The target is a cold-shock protein from Hyphomicrobiales.

Target sequence: MQPYSARAPAAVTPHGIFIQPDDGGADVFVHISAVERAGLRGLNDGQKIKYEIVQDRRSGKSSADNLSVD

Starting nanobody, numbered sequentially along its chain: QVQLVESGGGLVQPGGSLRLSCAASGSTFSESVMGWYRQAPGKQRELVAHIFPPGFTLYADSVKGRFTISRDNAKNTVYLQMNSLKPEDTAVYYCNEIRPSPGSGDPGSRDLKVSWGQGTQVTVSS

The predicted pose of the binder on its target:
């Protein structure tokens, strides 16, 4: 599976951020725990992020995980 | 009711430094995203920095490497250390606090409560 790419952030919430996919799709939610798992301490506005889409097993909702920055 | 009070602004020469403070009251500060925005005359208010509860930070590209946001949860205070100041940093600097609306259980919800301070003037001029 090819990882997706996006720009951060489209929006900020207490639980995470929304990122804007480079292909122009709907904003994707990134939970702050996914950011911590990737070892990221910070991001710049507009920073390119590669990610994979995962589903929350409880809610069935999709979010970004397995983040990396170039 | 949340109240945010900024301080530390002033007049400084290019290349100088200032440290802004924002004291919060009436807030669940340690659970909130805190932030700094700025607005120069004739321009829209723009993001400077955010700091999340676990300490993750986000900066505008124009200030990365020069500005540092930090928080002291014991004092309910967020700071902005501004180094290597430039004339284009001249603006009113506003503190904000972002928290979820009451009753929201969805971590991905954009239904948020935002509070703003009254601002502190920063002027960078020869």

All structures and binding outcomes here are computed predictions, not measurements.

Would you expect R110→P, in the binder's CDR3, to destabilise the complex?

Prediction: Yes, the complex is likely destabilised, and the variant cannot be placed reliably on the target. R110 lies against target F18 and forms a salt bridge with target D27. Proline lacks the reach and charge for this and restricts the backbone, any of which could explain the loss. The starting design remains the template, the best design so far, on which the next step builds.

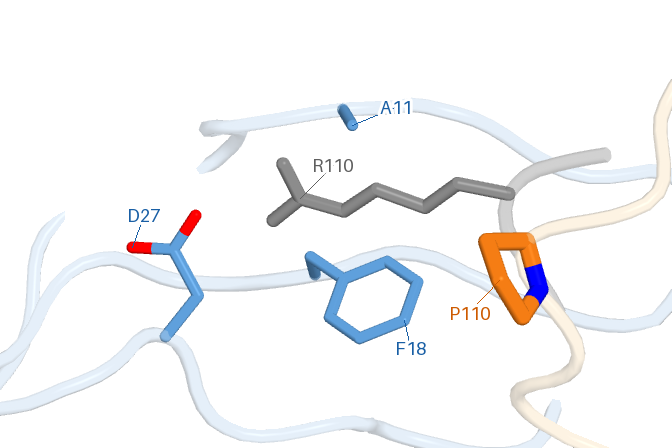
R110→P near target A11, F18 and D27, with the old side chain gray, the new one orange and target residues blue. Here and below, any dashes link polar atoms that lie close in one sampled model; only those that persist from model to model count as bonds in the text.

How do F52→L in CDR2 and S101→P in CDR3 affect recognition of the target?

Prediction: Recognition improves, and both substitutions enter the template. F52 touches target V12, G16, I17 and I32, whereas L52 keeps only G16. Binder V33 shifts from target V12 to T13, and binder P53 gains target P14, so the smaller leucine may let the loops settle differently. Position 101 has no lasting contact before or after, but proline could stiffen CDR3, so neither substitution can take sole credit.

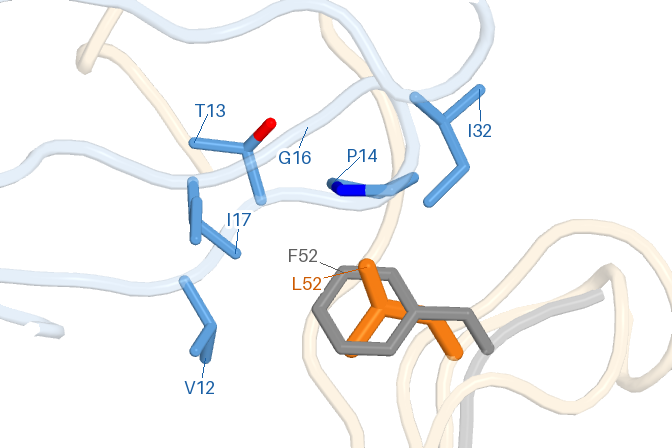
F52→L beside target V12, T13, P14, G16, I17 and I32.

Do P54→T in CDR2, with P100→A and S104→D in CDR3, strengthen or weaken the complex?

Prediction: They strengthen the modelled complex, and all three are carried forward. The contacts do not explain the gain: position 54 still meets target I32, position 100 still meets target P14, and position 104 still has no regular partner. Removing the prolines might ease the loop backbones.

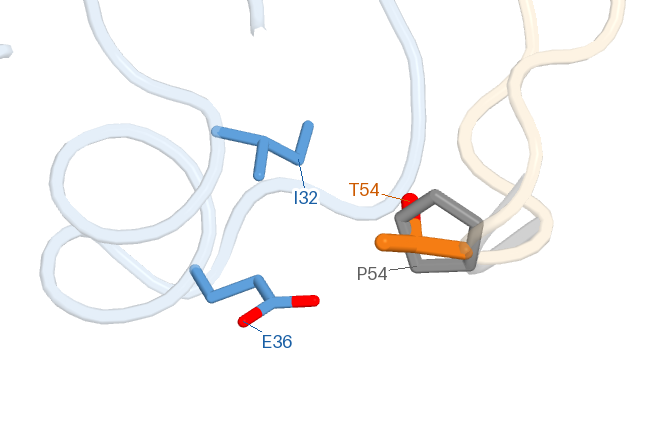
P54→T beside target I32 and E36.

Where does a variant with V33→E in CDR1, P53→V in CDR2 and G108→N in CDR3 rank against the template?

Prediction: Far below it, with no dependable binding position, so it is discarded. In the template, V33 rests on target T13 and P14, P53 also rests on P14, and G108 grazes target F18 and F29. A longer, charged side chain at 33 plausibly suits this largely nonpolar patch poorly, although the other substitutions could disturb loop shape.

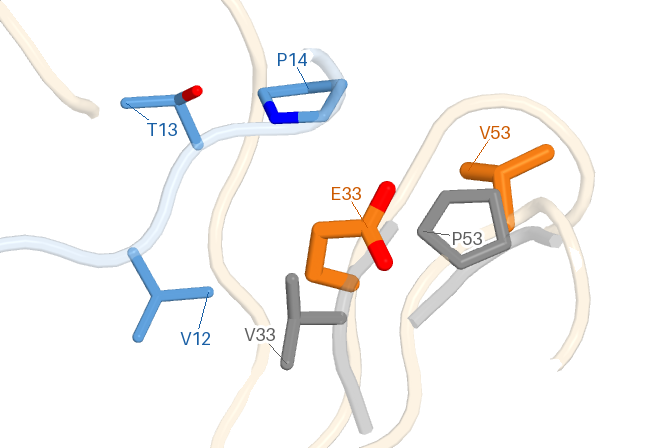
V33→E and P53→V near target V12, T13 and P14.

Are S32→T in CDR1, with A100→S and D106→Y in CDR3, likely to destabilise the complex?

Prediction: No, stability likely stays about the same, and the template is unchanged. Position 32 skims target P14 either way, while S100 trades alanine's packing on P14 for light contact with target P14 and H15. Y106 leans on target K61, replacing aspartate's salt bridge. That bridge therefore seems dispensable, at least in this combination.

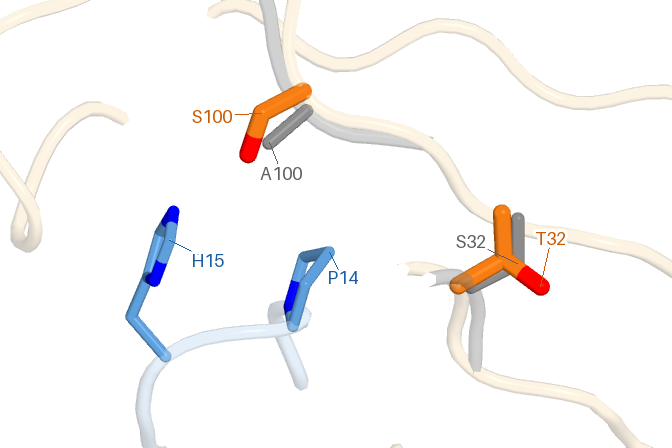
A100→S and S32→T near target P14 and H15.

What happens to recognition with V33→H in CDR1, L58→I in CDR2 and P107→Q in CDR3?

Prediction: Recognition suffers greatly, the binder's placement becomes uncertain, and the template stands. The substituted residues all sit at the interface: V33 against target T13 and P14, L58 against target P9 and L43, and P107 against target H15 and H31. Histidine adds bulk and glutamine removes a rigid ring, but this step cannot separate the three effects.

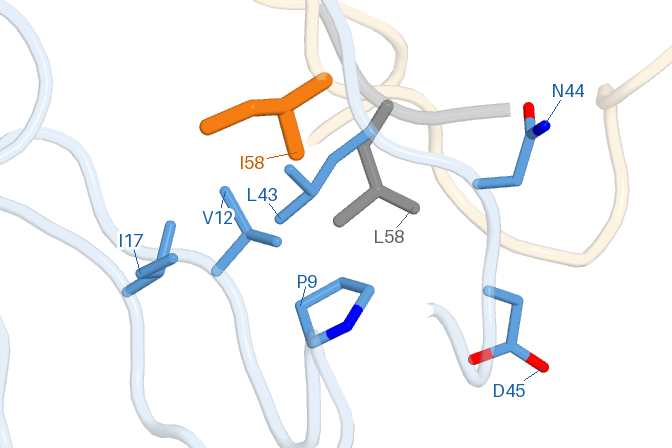
L58→I among target P9, V12, I17, L43, N44 and D45.

Is the complex stronger or weaker with T54→L, L58→Y and Y59→E, all in CDR2?

Prediction: Weaker, so none is kept. L54 still touches target I32. Y58 retains target P9 and L43, adds A8, N44 and D45, and hydrogen-bonds to D45. E59 preserves the backbone hydrogen bonds to target L43 and D45, though binder L47 loses D45. Extra contacts evidently guarantee nothing. One possible cost is placing glutamate near the acidic target D45.

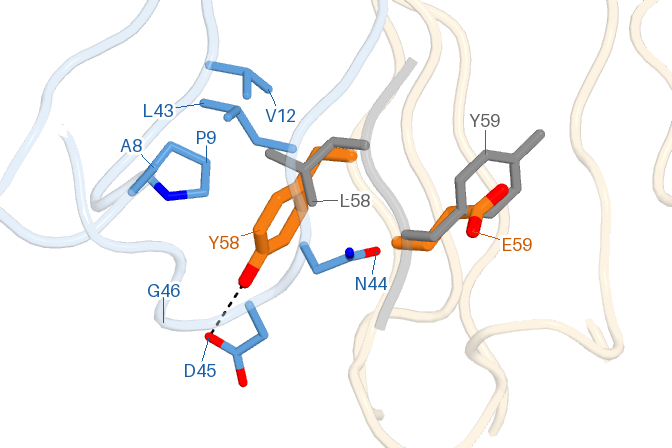
L58→Y and Y59→E near target A8, P9, V12, L43, N44 and D45.

How should L112→V, in CDR3, be ranked against the template for binding?

Prediction: About level, so leucine stays. The shorter valine still reaches target T13. Elsewhere, binder L52 gains target I32 while binder A100 loses target P14. Either of these aliphatic side chains appears adequate at 112.

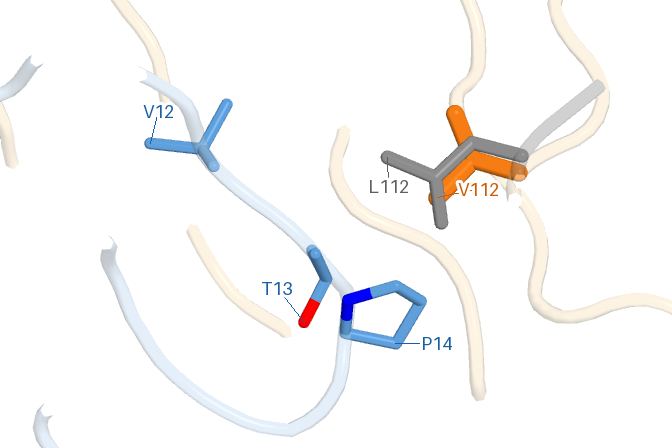
L112→V beside target V12, T13 and P14.

Would you expect L58→P in CDR2 and L112→G in CDR3 to destabilise the complex?

Prediction: Yes, severely; no reliable arrangement emerges, and the pair is dropped. L58 sits on target P9 and L43, between binder T57 and Y59, which both hydrogen-bond to the target's backbone. Proline may distort that strand-like pairing, while glycine removes the side chain covering target T13. Either could be responsible.

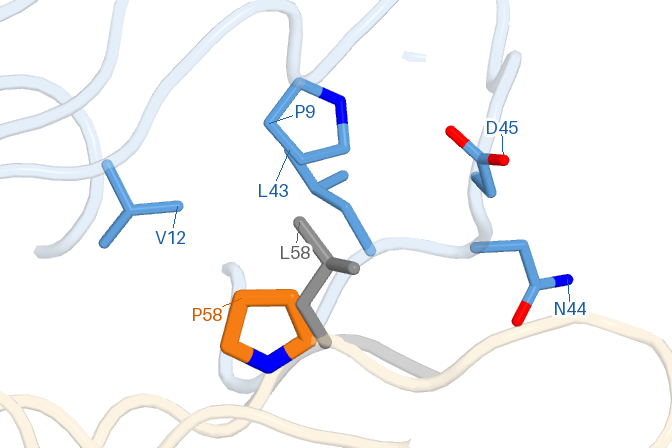
L58→P near target P9, V12, L43, N44 and D45.

How is recognition affected by I98→V, P107→D and L112→Y, all in CDR3?

Prediction: Recognition suffers, and the template is retained. Position 98 only brushes target V12 and P14 in both designs. D107 gives up proline's packing on target H15 and H31 and just grazes F29. Y112 spreads from target T13 onto P14, while binder A100 loses P14 and binder L52 loses target G16. Lost proline packing and crowding by tyrosine are both plausible causes.

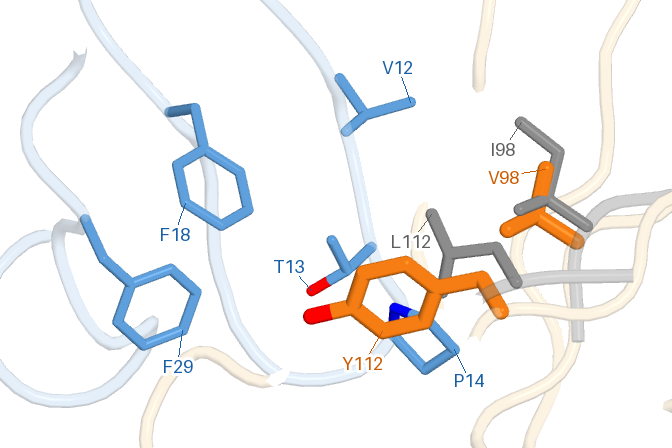
L112→Y and I98→V near target V12, T13, P14, F18 and F29.

Do E31→I in CDR1, with L52→M and L58→T in CDR2, strengthen or weaken the complex?

Prediction: They weaken it in the model and are not adopted. Position 31 remains marginal to target P14. M52 extends beyond target G16 to V12 and I32, and T58 keeps target P9 and L43, although binder L47 loses target D45. The contacts give no clear explanation, but threonine offers less nonpolar surface than leucine.

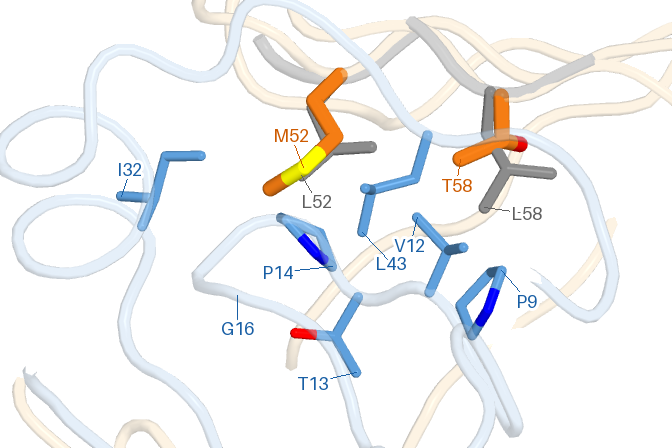
L52→M and L58→T near target P9, V12, G16, I32 and L43.

Where does V33→Y, in CDR1, rank against the template?

Prediction: Far below it, without a trustworthy placement, so valine stays. Here a single substitution is responsible. Valine fits against target T13 and P14, and the space is probably too tight for an aromatic ring. The same reading fits the earlier variants with glutamate or histidine at 33, both larger than valine.

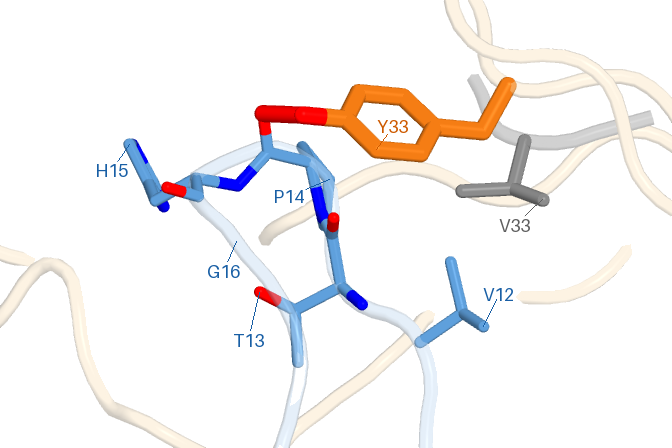
V33→Y beside target V12, T13, P14, H15 and G16.

Is G55→S, in CDR2, likely to destabilise the complex?

Prediction: No, stability likely stays much the same, and the template keeps glycine. Both residues make only glancing contact with target R41. The position seems to have room for a small side chain but little for it to grip.

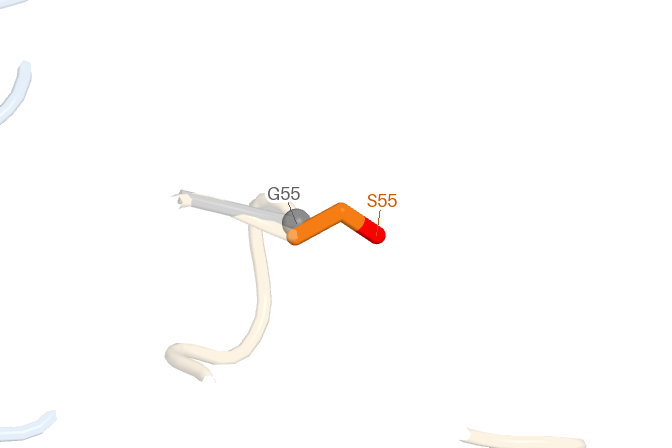
G55→S, with no target residue near enough to be drawn.

What do L52→F and L58→R, both in CDR2, do to recognition?

Prediction: Recognition suffers greatly, and neither is kept. F52 regains target V12, I17 and I32, but binder V33 loses target T13 and binder F56 loses target L40. R58 keeps target L43 and hydrogen-bonds to its backbone, yet abandons P9. The pair undoes part of an earlier favorable step and puts charge where leucine offers nonpolar packing; both may contribute.

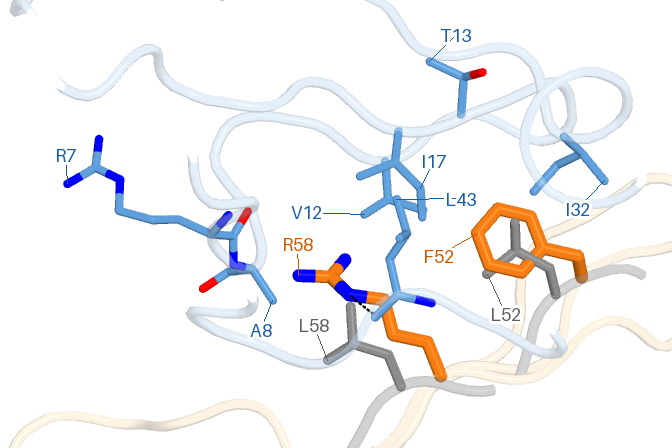
L58→R and L52→F near target R7, A8, V12, T13, I17, I32 and L43.

Is the complex stronger or weaker with P53→F in CDR2, plus I98→Q and R110→F in CDR3?

Prediction: Much weaker, with no credible pose, so the template holds. Phenylalanine at 53 may crowd target P14, and glutamine brings polarity to the edge of target V12 and P14. F110 could in principle stack on target F18 but cannot form the salt bridge to target D27. The individual costs are unresolved.

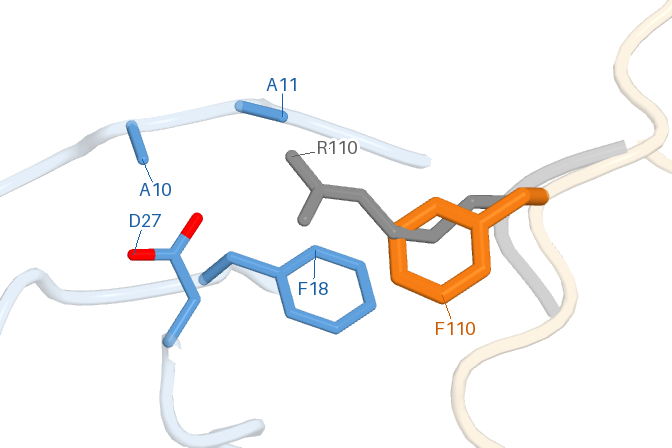
R110→F near target A10, A11, F18 and D27.

How should H50→L in CDR2, with A100→F and D106→Q in CDR3, be ranked against the template?

Prediction: Far below it; the binder finds no convincing position, and the variant is set aside. In the template, H50 contacts target V12, A100 contacts target P14, and D106 pairs with target K61. Since an earlier step tolerates losing that salt bridge, suspicion falls more on the bulk of F100 or the loss of H50.

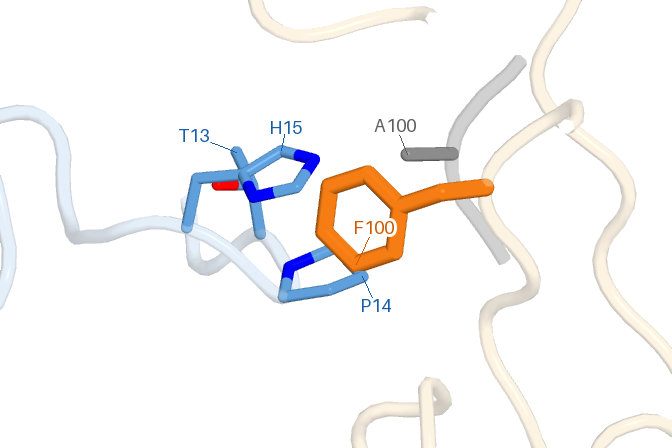
A100→F laid onto the template's pose, near target T13, P14 and H15.

Would you expect L58→I alone, in CDR2, to destabilise the complex?

Prediction: No, the complex is likely stabilised, and I58 joins the template. Isoleucine keeps target P9 and exchanges L43 for V12 and D45, while binder V33 and L52 also gain target V12. Branching nearer the backbone while staying fully nonpolar seems to give a closer fit around V12. The earlier loss involving L58→I thus probably arises from V33→H, P107→Q or both.

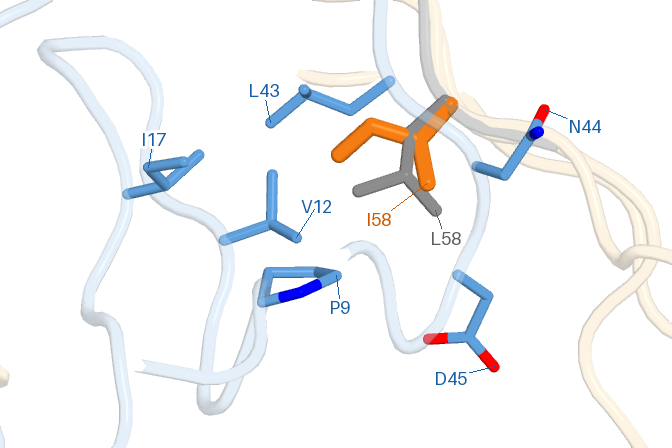
L58→I beside target P9, V12, I17, L43, N44 and D45.

How do F56→N in CDR2 and I98→M in CDR3 change recognition?

Prediction: Recognition suffers greatly, the pose becomes unreliable, and both are discarded. F56 fills a largely hydrophobic pocket lined by target I32, V35, L40, R41, G42 and L43, which a small, polar asparagine would struggle to fill. Because I98 is peripheral to target V12 and P14, F56→N is the likelier cause, though it is not tested alone.

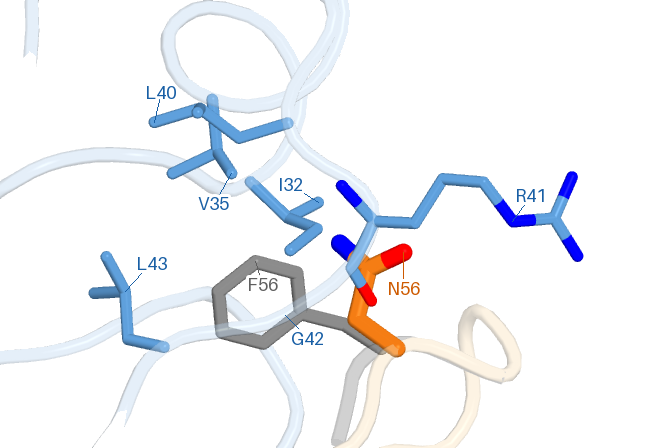
F56→N laid onto the template's pose, among target I32, V35, L40, R41, G42 and L43.

Do L52→Y and F56→L in CDR2, with R110→K in CDR3, strengthen or weaken the complex?

Prediction: They weaken the modelled complex, leaving the template unchanged. K110 preserves the contact with target F18 and the salt bridge to D27. L56 stays in the pocket but no longer reaches target L40 or L43. Y52 adds target I17 and I32 and hydrogen bonds to the backbone of T13 and G16, yet binder V33, P53 and T54 lose target T13, P14 and I32, respectively. An underfilled pocket and displacement by tyrosine may both matter.

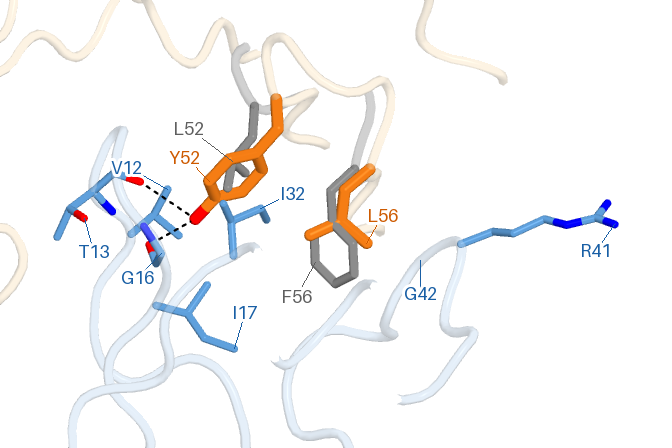
F56→L and L52→Y near target V12, T13, G16, I17, I32, R41 and G42.

The best design overall carries F52→L, P54→T, L58→I, P100→A, S101→P and S104→D. It has a confidently modelled interface and is predicted to bind far better than the starting nanobody.

Final sequence: QVQLVESGGGLVQPGGSLRLSCAASGSTFSESVMGWYRQAPGKQRELVAHILPTGFTIYADSVKGRFTISRDNAKNTVYLQMNSLKPEDTAVYYCNEIRAPPGDGDPGSRDLKVSWGQGTQVTVSS

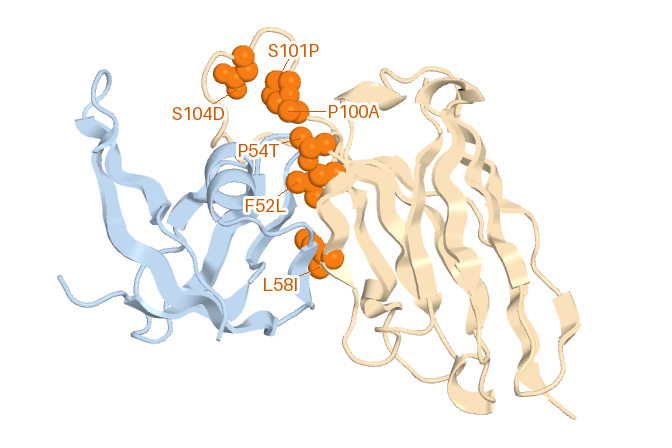
The final complex, with the target pale blue, the binder pale orange and side chains that differ from the start as orange spheres.

Against this target, the predictions favor a binder anchored through CDR2. Phenylalanine at binder 56 fills the pocket between target I32 and L43, and the backbone of binder 57 and 59 pairs with target R41, L43 and D45. Between them, position 58 does best with isoleucine against target P9 and V12. Variants with proline, arginine, threonine or tyrosine there all fare worse, though always alongside other substitutions.

Around target V12 to G16, the predictions favor compact, mostly nonpolar binder residues: valine at 33, leucine at 52, proline at 53, a small residue at 100, and leucine or valine at 112. In CDR3, they support keeping P107 against target H15 and H31, and a long, positive side chain at 110, preferably arginine, for target F18 and D27. Binder positions 32, 55 and 106 appear more forgiving. The main things to avoid are bulk near target P14, especially at binder 33, a smaller or polar residue at 56, and proline at 110.